The target was ferrous iron transport protein A from Actinomycetes, or possibly one domain of it. Its site combined the N-terminal loop, several strands and a short helix, and the binder was a 126-residue nanobody.

Target sequence: MSVLGVGARVVIRYRIEGGFTDALGNLTELDERFCTVATKRDEVRIDLSRVVATKGVPPPPTPRSRREAPDSGS

Starting nanobody: QVQLVESGGGSVQAGGSLRLSCAASGNLVGVVLMGWFRQAPGKEREGVAALLLPLGRPYYADSVKGRFTVSLDNAKNTVYLQMNSLKPEDTALYYCAASELWTPESPLDPQSYDYWGQGTQVTVSA

Computed backbone of the complex, before any changes:
């Protein structure tokens, strides 16, 4: 049973010099100008003016799961 | 899929209050944004309120700020729209919607939403 808002992870695609990049993790801060994503390694602070898209993502697979879905966004 | 079921619509006199409910079910893992929209006859569907589910950030159309409140009860997978100080101009068919996408511009944009409820009628008489 899925629960709205609990355990939700996001991927944020944002503009950088020379292209785009993604931050994957938990959204921990959001204000008028910035948001912060806690990734596996660190925290990424992103200017909202550079945000292209933010999508919800499933939790990471458990260690016993070996299924690689072609539709990684679902 | 995501299923959304609205309830709580009805008729009320100006100055009154109603609370709309939207019960969500199905595969909710990717859902980051829940929104309320309305459509009056002859008008385009317009955003009313939305809730960015991480962090619980609300968004409101200017026409409803201070009168309407969006909230979440995650134990029930239900989003509410509390509508106070209702005006005849609030008369419309109200829809709940859900999106797996958020941008700074998307919360009140109906084109950004993937899943829709059937709508519930709100009628406010003078």
């Amino acid at each position: 049973m899925s629960v709205l808002g609990v355990g939700a992870r996001v991927v944020i695609r944002y503009r950088i010099e020379g292209g785009f990049t993604d931050a994957l993790g938990n959204l921990t801060e959001l204000d008028e100008r910035f948001c912060t994503v806690a990734t596996k390694r660190d925290e990424v602070r992103i200017d909202l003016s550079r945000v292209v898209a933010t999508k919800g993502v499933p939790p990471p697979p458990t260690p016993r799961s070996r299924r690689e879905a072609p539709d990684s966004g679902s | 899929q995501v299923q959304l079921v609205e309830s709580g619509g009805g008729s009320v006199q100006a100055g009154g209050s109603l609370r709309l409910s939207c019960a969500a079910s199905g595969n909710l893992v990717g859902v980051v944004l829940m929104g309320w929209f309305r459509q009056a006859p002859g008008k385009e569907r317009e955003g009313v309120a939305a809730l960015l589910l991480p962090l619980g950030r609300p968004y409101y159309a200017d026409s409803v700020k201070g009168r309407f409140t969006v909230s979440l009860d995650n134990a029930k997978n239900t989003v509410y729209l509390q509508m106070n100080s209702l005006k005849p101009e609030d008369t419309a068919l109200y829809y709940c919607a859900a999106s797996e996408l958020w941008t700074p511009e998307s919360p009140l944009d109906p084109q950004s939403y993937d899943y829709w409820g059937q709508g519930t009628q709100v009628t406010v008489s003078a």

All structures and effects described here came from computational prediction, and none was measured. Residues are numbered sequentially along each chain, without an antibody numbering scheme.

In the starting model, CDR1 and nearby framework residues gathered around target L4, CDR2 lay on target L27 to L30, and CDR3 made backbone hydrogen bonds to the strand carrying target T54 and G56. Each candidate carried edits to the binder and was compared with the incumbent, the best design up to that point.

## Candidate 1: V32Q/L55Y

With V32Q/L55Y swapped in, the nanobody was predicted to be a much weaker binder. V32 in CDR1 had grazed target V10 and T54 to G56, while L55 in CDR2 had packed against target L27 to L30. The candidate could not be placed confidently, so its contacts were unknown. Both replacements were larger and more polar and may have fitted poorly, but neither could be blamed individually.

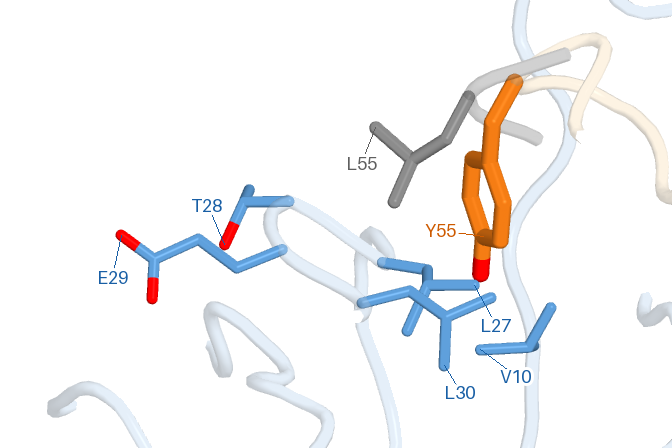
L55Y near target V10 and L27 to L30, with the variant laid onto the earlier pose (old side chain gray, new orange, target blue). These views use one predicted model apiece and draw its polar contacts as dashes; the text goes by what most predictions agree on, which may be fewer bonds.

## Candidate 2: L52N

As a variant of the incumbent, L52N was a much stronger predicted binder. This CDR2 leucine had only brushed target L27 and L30, whereas asparagine hydrogen-bonded to target T54. The surrounding contacts also shifted: binder V32 gained packing on target T54 and K55, and binder P54 on target V10, while binder L28 lost target S2 and binder M34 lost target L4. Giving the target's hydroxyl-bearing threonine a polar partner probably favored this new seating. L52N was carried forward.

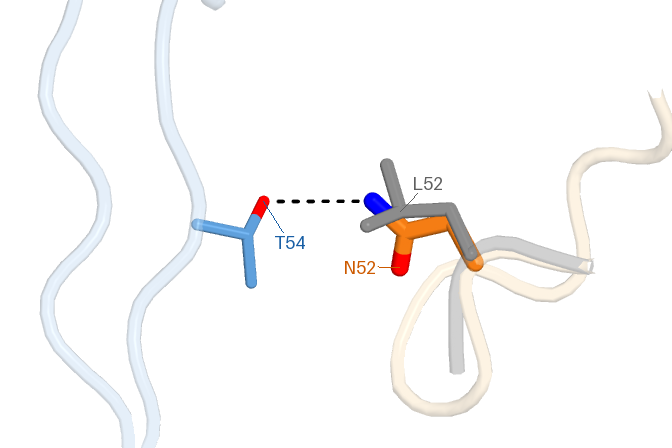
L52N beside target T54, with the old binder laid onto the new pose.

## Candidate 3: P54V

In the presence of P54V, predicted binding was diminished. Valine kept this CDR2 position's contact with target V10, and both it and binder L53 formed backbone hydrogen bonds to target G5. Binder L55, however, traded target L27 and L48 for T54, and binder V32 lost target T54. Proline restricts the backbone and may have helped position its neighbors.

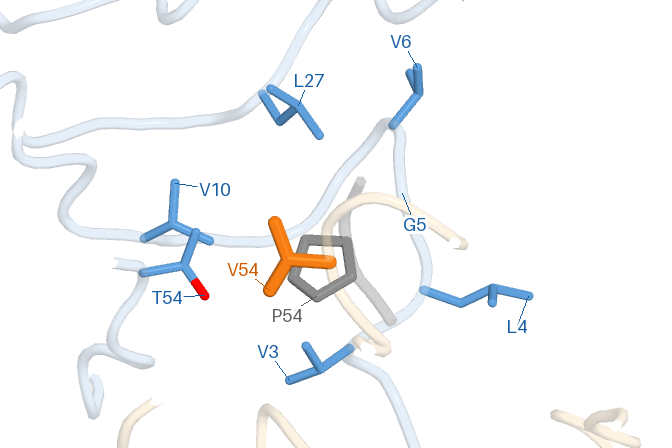
P54V among target V3 to V6, V10, L27 and T54.

## Candidate 4: L101F

For L101F, the direction of predicted binding was downward. The CDR3 leucine had lightly touched target A53 to K55, and phenylalanine packed more closely on A53 and K55. The added contact did not explain the decline.

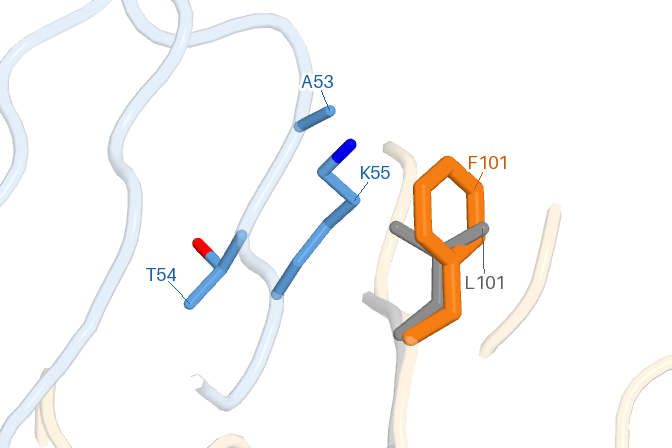
L101F beside target A53, T54 and K55, with the old binder laid onto the new pose.

## Candidate 5: T103F

All told, the T103F variant was predicted to bind far more weakly. T103 in CDR3 had made only glancing contact with target V52 and A53, and the candidate yielded no reliable arrangement of the complex. Threonine may have supported the loop's shape beside the target strand in a way that a bulky ring could not.

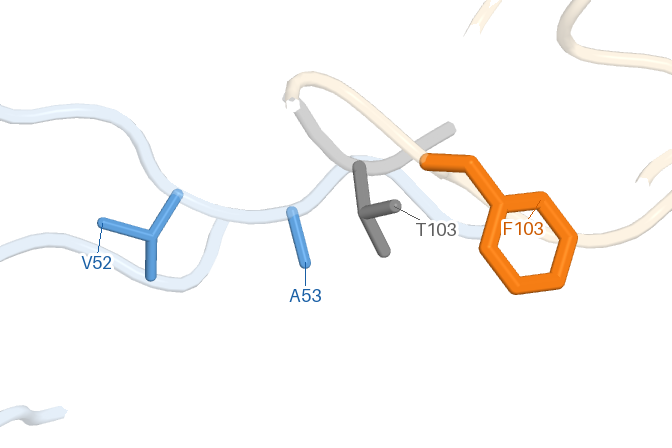
T103F near target V52 and A53, with the variant laid onto the earlier pose.

## Candidate 6: G30T/E100S

The computed verdict on G30T/E100S was beneficial. In CDR1, glycine had scarcely reached target G56, whereas threonine packed against G56, V57 and P58. In CDR3, serine retained the glutamate's backbone hydrogen bond to target G56. The new packing was a plausible source of the gain, although this comparison did not separate the edits. Both were carried forward.

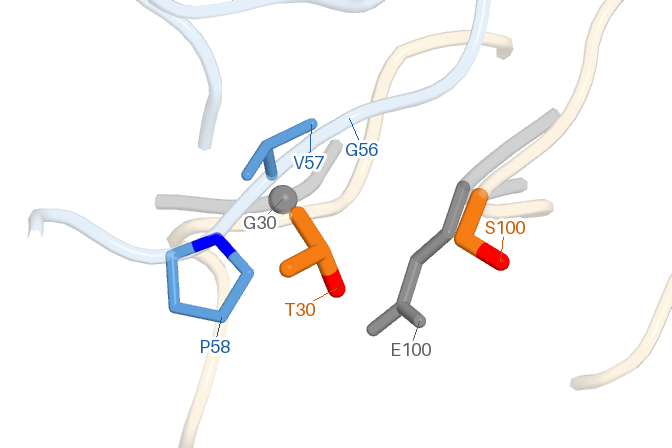
G30T and E100S beside target G56, V57 and P58.

## Candidate 7: V29A/T30G/L101F

Swapping in V29A/T30G/L101F produced a much weaker predicted binder. In CDR1, A29 packed on target P58, where valine had skimmed V57 to P59, but G30 gave up threonine's packing on target G56 to P58. F101 added target A53 to the existing K55 contact. The lost packing may have contributed, as may L101F, which had already been unfavorable alone.

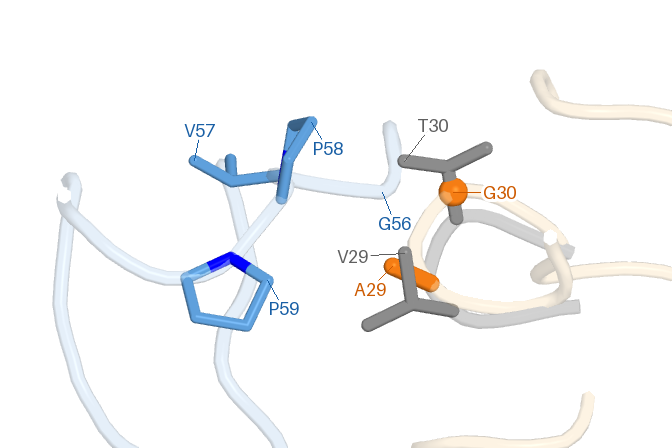
V29A and T30G beside target G56 to P59.

## Candidate 8: P54V/S112A

Relative to the incumbent, P54V/S112A was a far weaker binder in the model. The incumbent's P54 already had a backbone hydrogen bond to target G5 and packed on target A8 and V10; valine kept all but A8. Binder L55 exchanged target L48 for T54, and binder V32 lost target T54. CDR3 position 112 made no stable contact with either side chain, so the visible changes pointed toward CDR2.

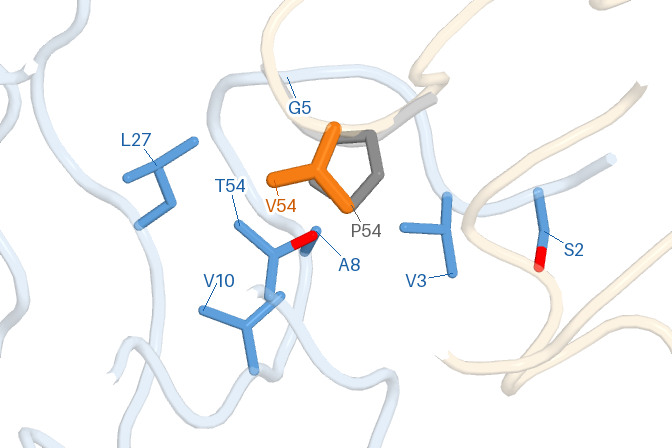
P54V near target G5, A8, V10, L27 and T54.

## Candidate 9: P54V/S100G

With P54V/S100G present, predicted binding was reduced. Valine again lost target A8, binder L55 moved from target L48 to T54, and binder V32 and W102 both lost packing on target T54. Binder L53 gained a backbone hydrogen bond to target G5. G100 preserved the bond to target G56, which required no side chain, and its own effect remained unresolved.

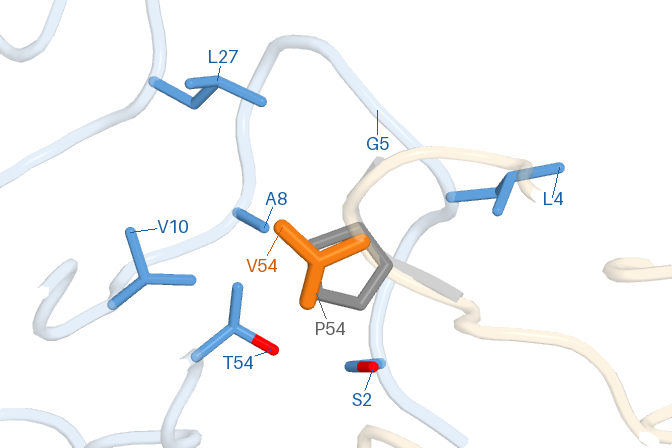
P54V near target L4, G5, A8, V10, L27 and T54.

## Candidate 10: P54V

P54V alone, now on the incumbent carrying G30T/E100S, sent predicted binding sharply downward. Valine exchanged target A8 for T54 while retaining G5 and V10. Binder L53 again bonded to the backbone of target G5, and binder L55 again lost target L48. P54V was thus sufficient for a large decline in this background, despite the extra hydrogen bond.

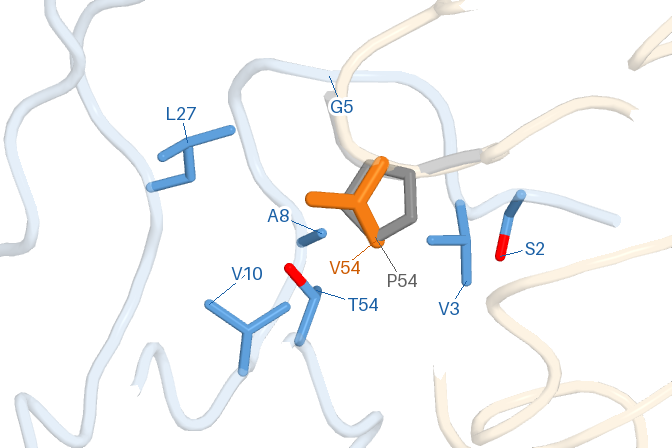
P54V among target S2, V3, G5, A8, V10, L27 and T54.

## Candidate 11: L28I/L53V/P104L

Overall, the L28I/L53V/P104L variant was predicted to bind more strongly. I28 in CDR1 packed on target S2, where leucine had made no lasting contact. V53 in CDR2 settled against target L4, whereas leucine had only grazed V3 to G5. L104 in CDR3 kept proline's contact with target V52. The two β-branched side chains may have fitted the target's N-terminal loop better, but no edit was isolated. All three were carried forward.

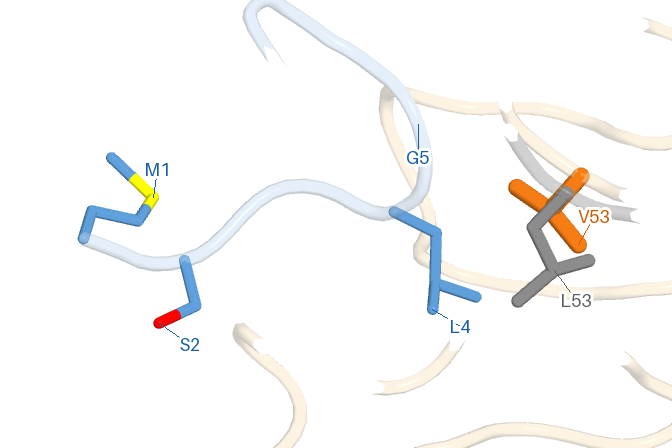
L53V beside target M1, S2, L4 and G5.

## Candidate 12: L55Y/S100N/L101V

The prediction for L55Y/S100N/L101V was strongly detrimental. Binder L55 had packed on target L27, C35 and L48; tyrosine instead contacted I12, L30, L48 and T54 and hydrogen-bonded to T54. Binder N52 lost its own bond to that threonine, and binder V29 lost target P59. N100 and V101 retained the contacts with target G56 and K55, respectively. Tyrosine may have displaced the asparagine, although the CDR3 edits could also have contributed.

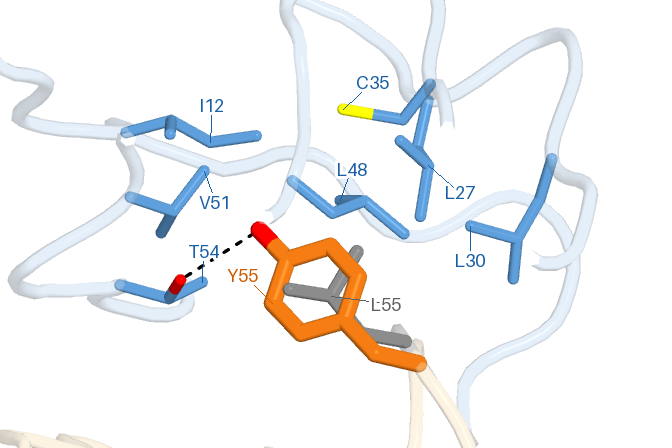
L55Y among target I12, L27, L30, C35, L48, V51 and T54.

## Candidate 13: T30G

Swapping in T30G left the nanobody a weaker predicted binder. Packing on target G56, V57 and P58 dwindled to slight contact with G56 and V57, although binder V32 gained target K55. This reversion isolated position 30 and supported the inference that threonine helped by covering a largely nonpolar stretch that glycine could hardly reach.

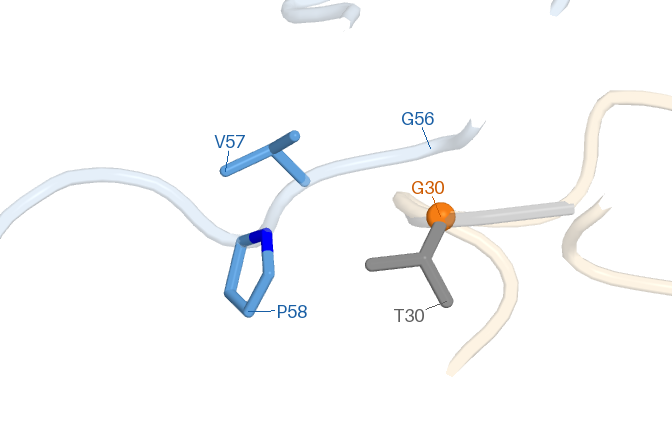
T30G beside target G56, V57 and P58.

## Candidate 14: P54V/T103S/Q111S

As a variant of the incumbent, P54V/T103S/Q111S was expected to bind far more weakly. Position 54 moved from target V10 to T54, S103 lost threonine's light touch on target V52 and A53, and binder V29 lost target P59. CDR3 position 111 had no steady contact before or after. Either loop could have been responsible.

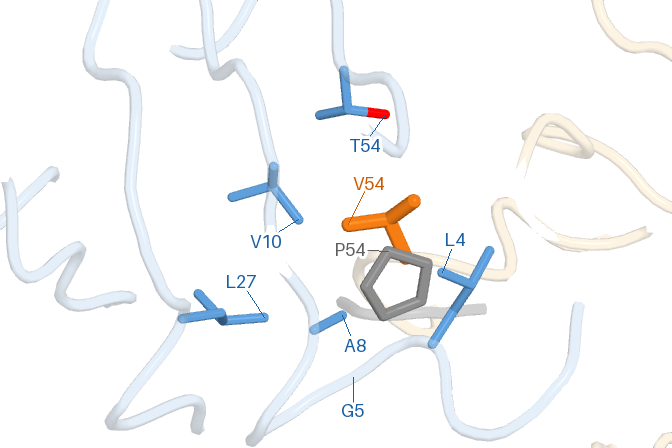
P54V near target L4, G5, A8, V10, L27 and T54.

## Candidate 15: P54V/Q111S

In the presence of P54V/Q111S, predicted binding appeared essentially unaffected, and the incumbent was retained. Valine kept target V10 and added A8, and position 111 remained out of contact. Binder N52 lost its hydrogen bond to target T54 without evident cost, so neither that bond nor the proline was indispensable here. Candidate 14 differed only by T103S, which implicated that edit in its large decline.

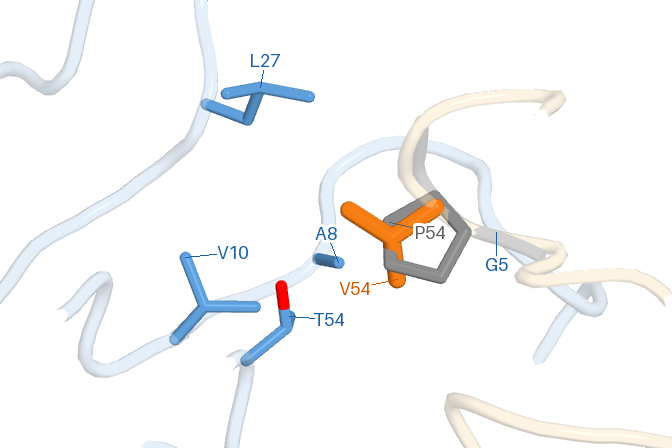
P54V among target G5, A8, V10, L27 and T54.

## Candidate 16: P54V/T103S

For P54V/T103S, the direction of computed binding was steeply downward. As in candidate 14, position 54 left target V10 for T54, and S103 made no steady contact. Binder L101 also lost target K55, while binder V29 gained target V3. Threonine's extra methyl group may have helped to seat CDR3, at least alongside P54V.

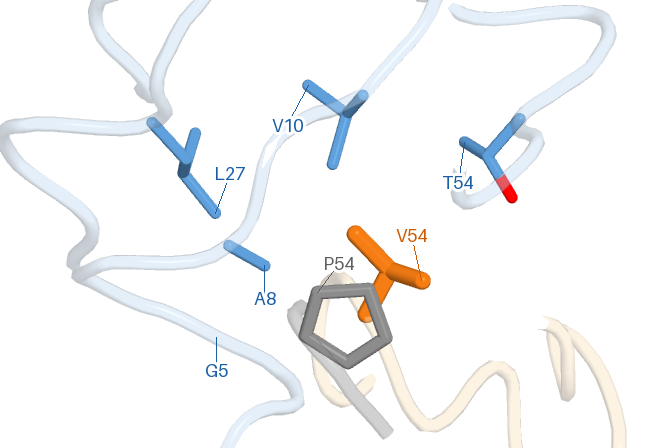
P54V near target G5, A8, V10, L27 and T54.

## Candidate 17: L101I/T103K/L104P

All told, L101I/T103K/L104P was predicted to bind more weakly. The three CDR3 positions kept their partners: I101 packed on target K55, K103 grazed target V52 and A53, and P104 packed on target V52. Binder framework residue N74 gained target V3. These contacts did not account for the loss.

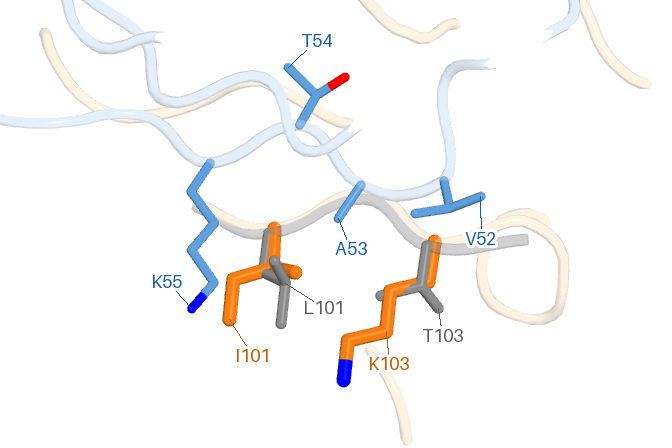
L101I and T103K beside target V52 to K55.

## Candidate 18: L108F

The computed verdict on L108F was inconsequential. Neither side chain at this CDR3 position engaged the target steadily, so the ring probably had little to act on. Binder V32 gained packing on target K55, but the incumbent was retained.

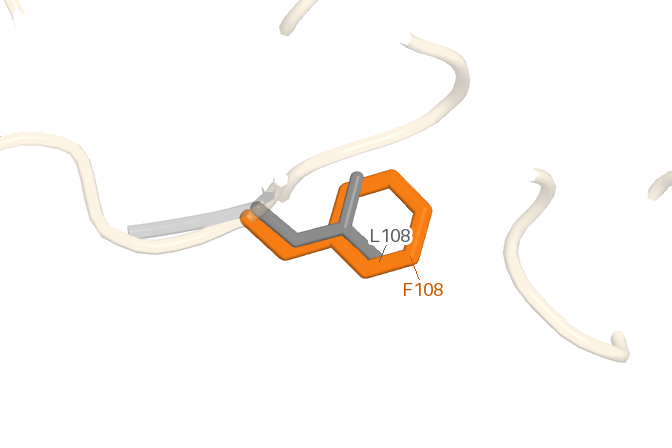
L108F, with no target residue close enough to be drawn.

## Final design and preferences of the target

The best design was candidate 11, which carried L28I/G30T/L52N/L53V/E100S/P104L. It had a confidently modelled interface and was predicted to bind far more strongly than the starting nanobody.

Final sequence: QVQLVESGGGSVQAGGSLRLSCAASGNIVTVVLMGWFRQAPGKEREGVAALNVPLGRPYYADSVKGRFTVSLDNAKNTVYLQMNSLKPEDTALYYCAASSLWTLESPLDPQSYDYWGQGTQVTVSA

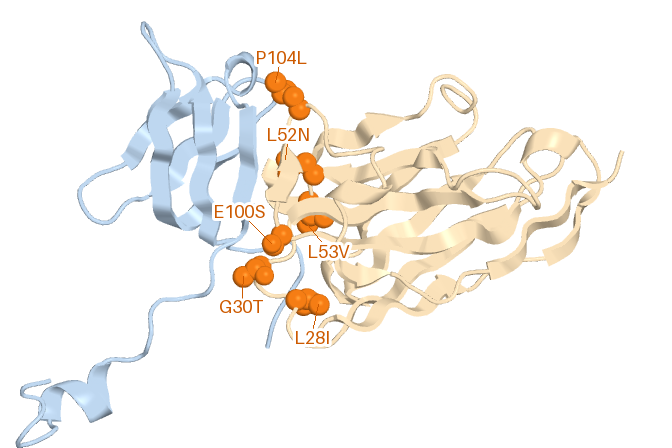
The final complex, with the target pale blue, the binder pale orange and side chains differing from the start as orange spheres.

The predictions favored a binder that followed the target strand from V52 to G56 and covered the nonpolar patches around it. Binder S100 and W102 paired with the backbone of target G56 and T54, the tryptophan also packed along V51 to T54, and binder L101 and L104 covered target K55 and V52. The best-supported side-chain choices were a small polar asparagine at binder position 52, facing target T54, and threonine at position 30, against target G56 to P58.

Elsewhere, the favored design used aliphatic side chains: I28 on target S2, V31 and V53 with framework L72 around target L4, P54 on target V10, and L55 against target L27, C35 and L48. Binder R57 and N74 added hydrogen bonds to the backbone of target E32 and L4, respectively, but were never varied.

The predictions argued against glycine at binder position 30, phenylalanine at 101 and replacement of T103. Valine at 54 was usually costly and never part of an improvement, and tyrosine at 55, tested only in combinations, accompanied large losses. Added bulk or extra contacts alone did not ensure stronger predicted binding.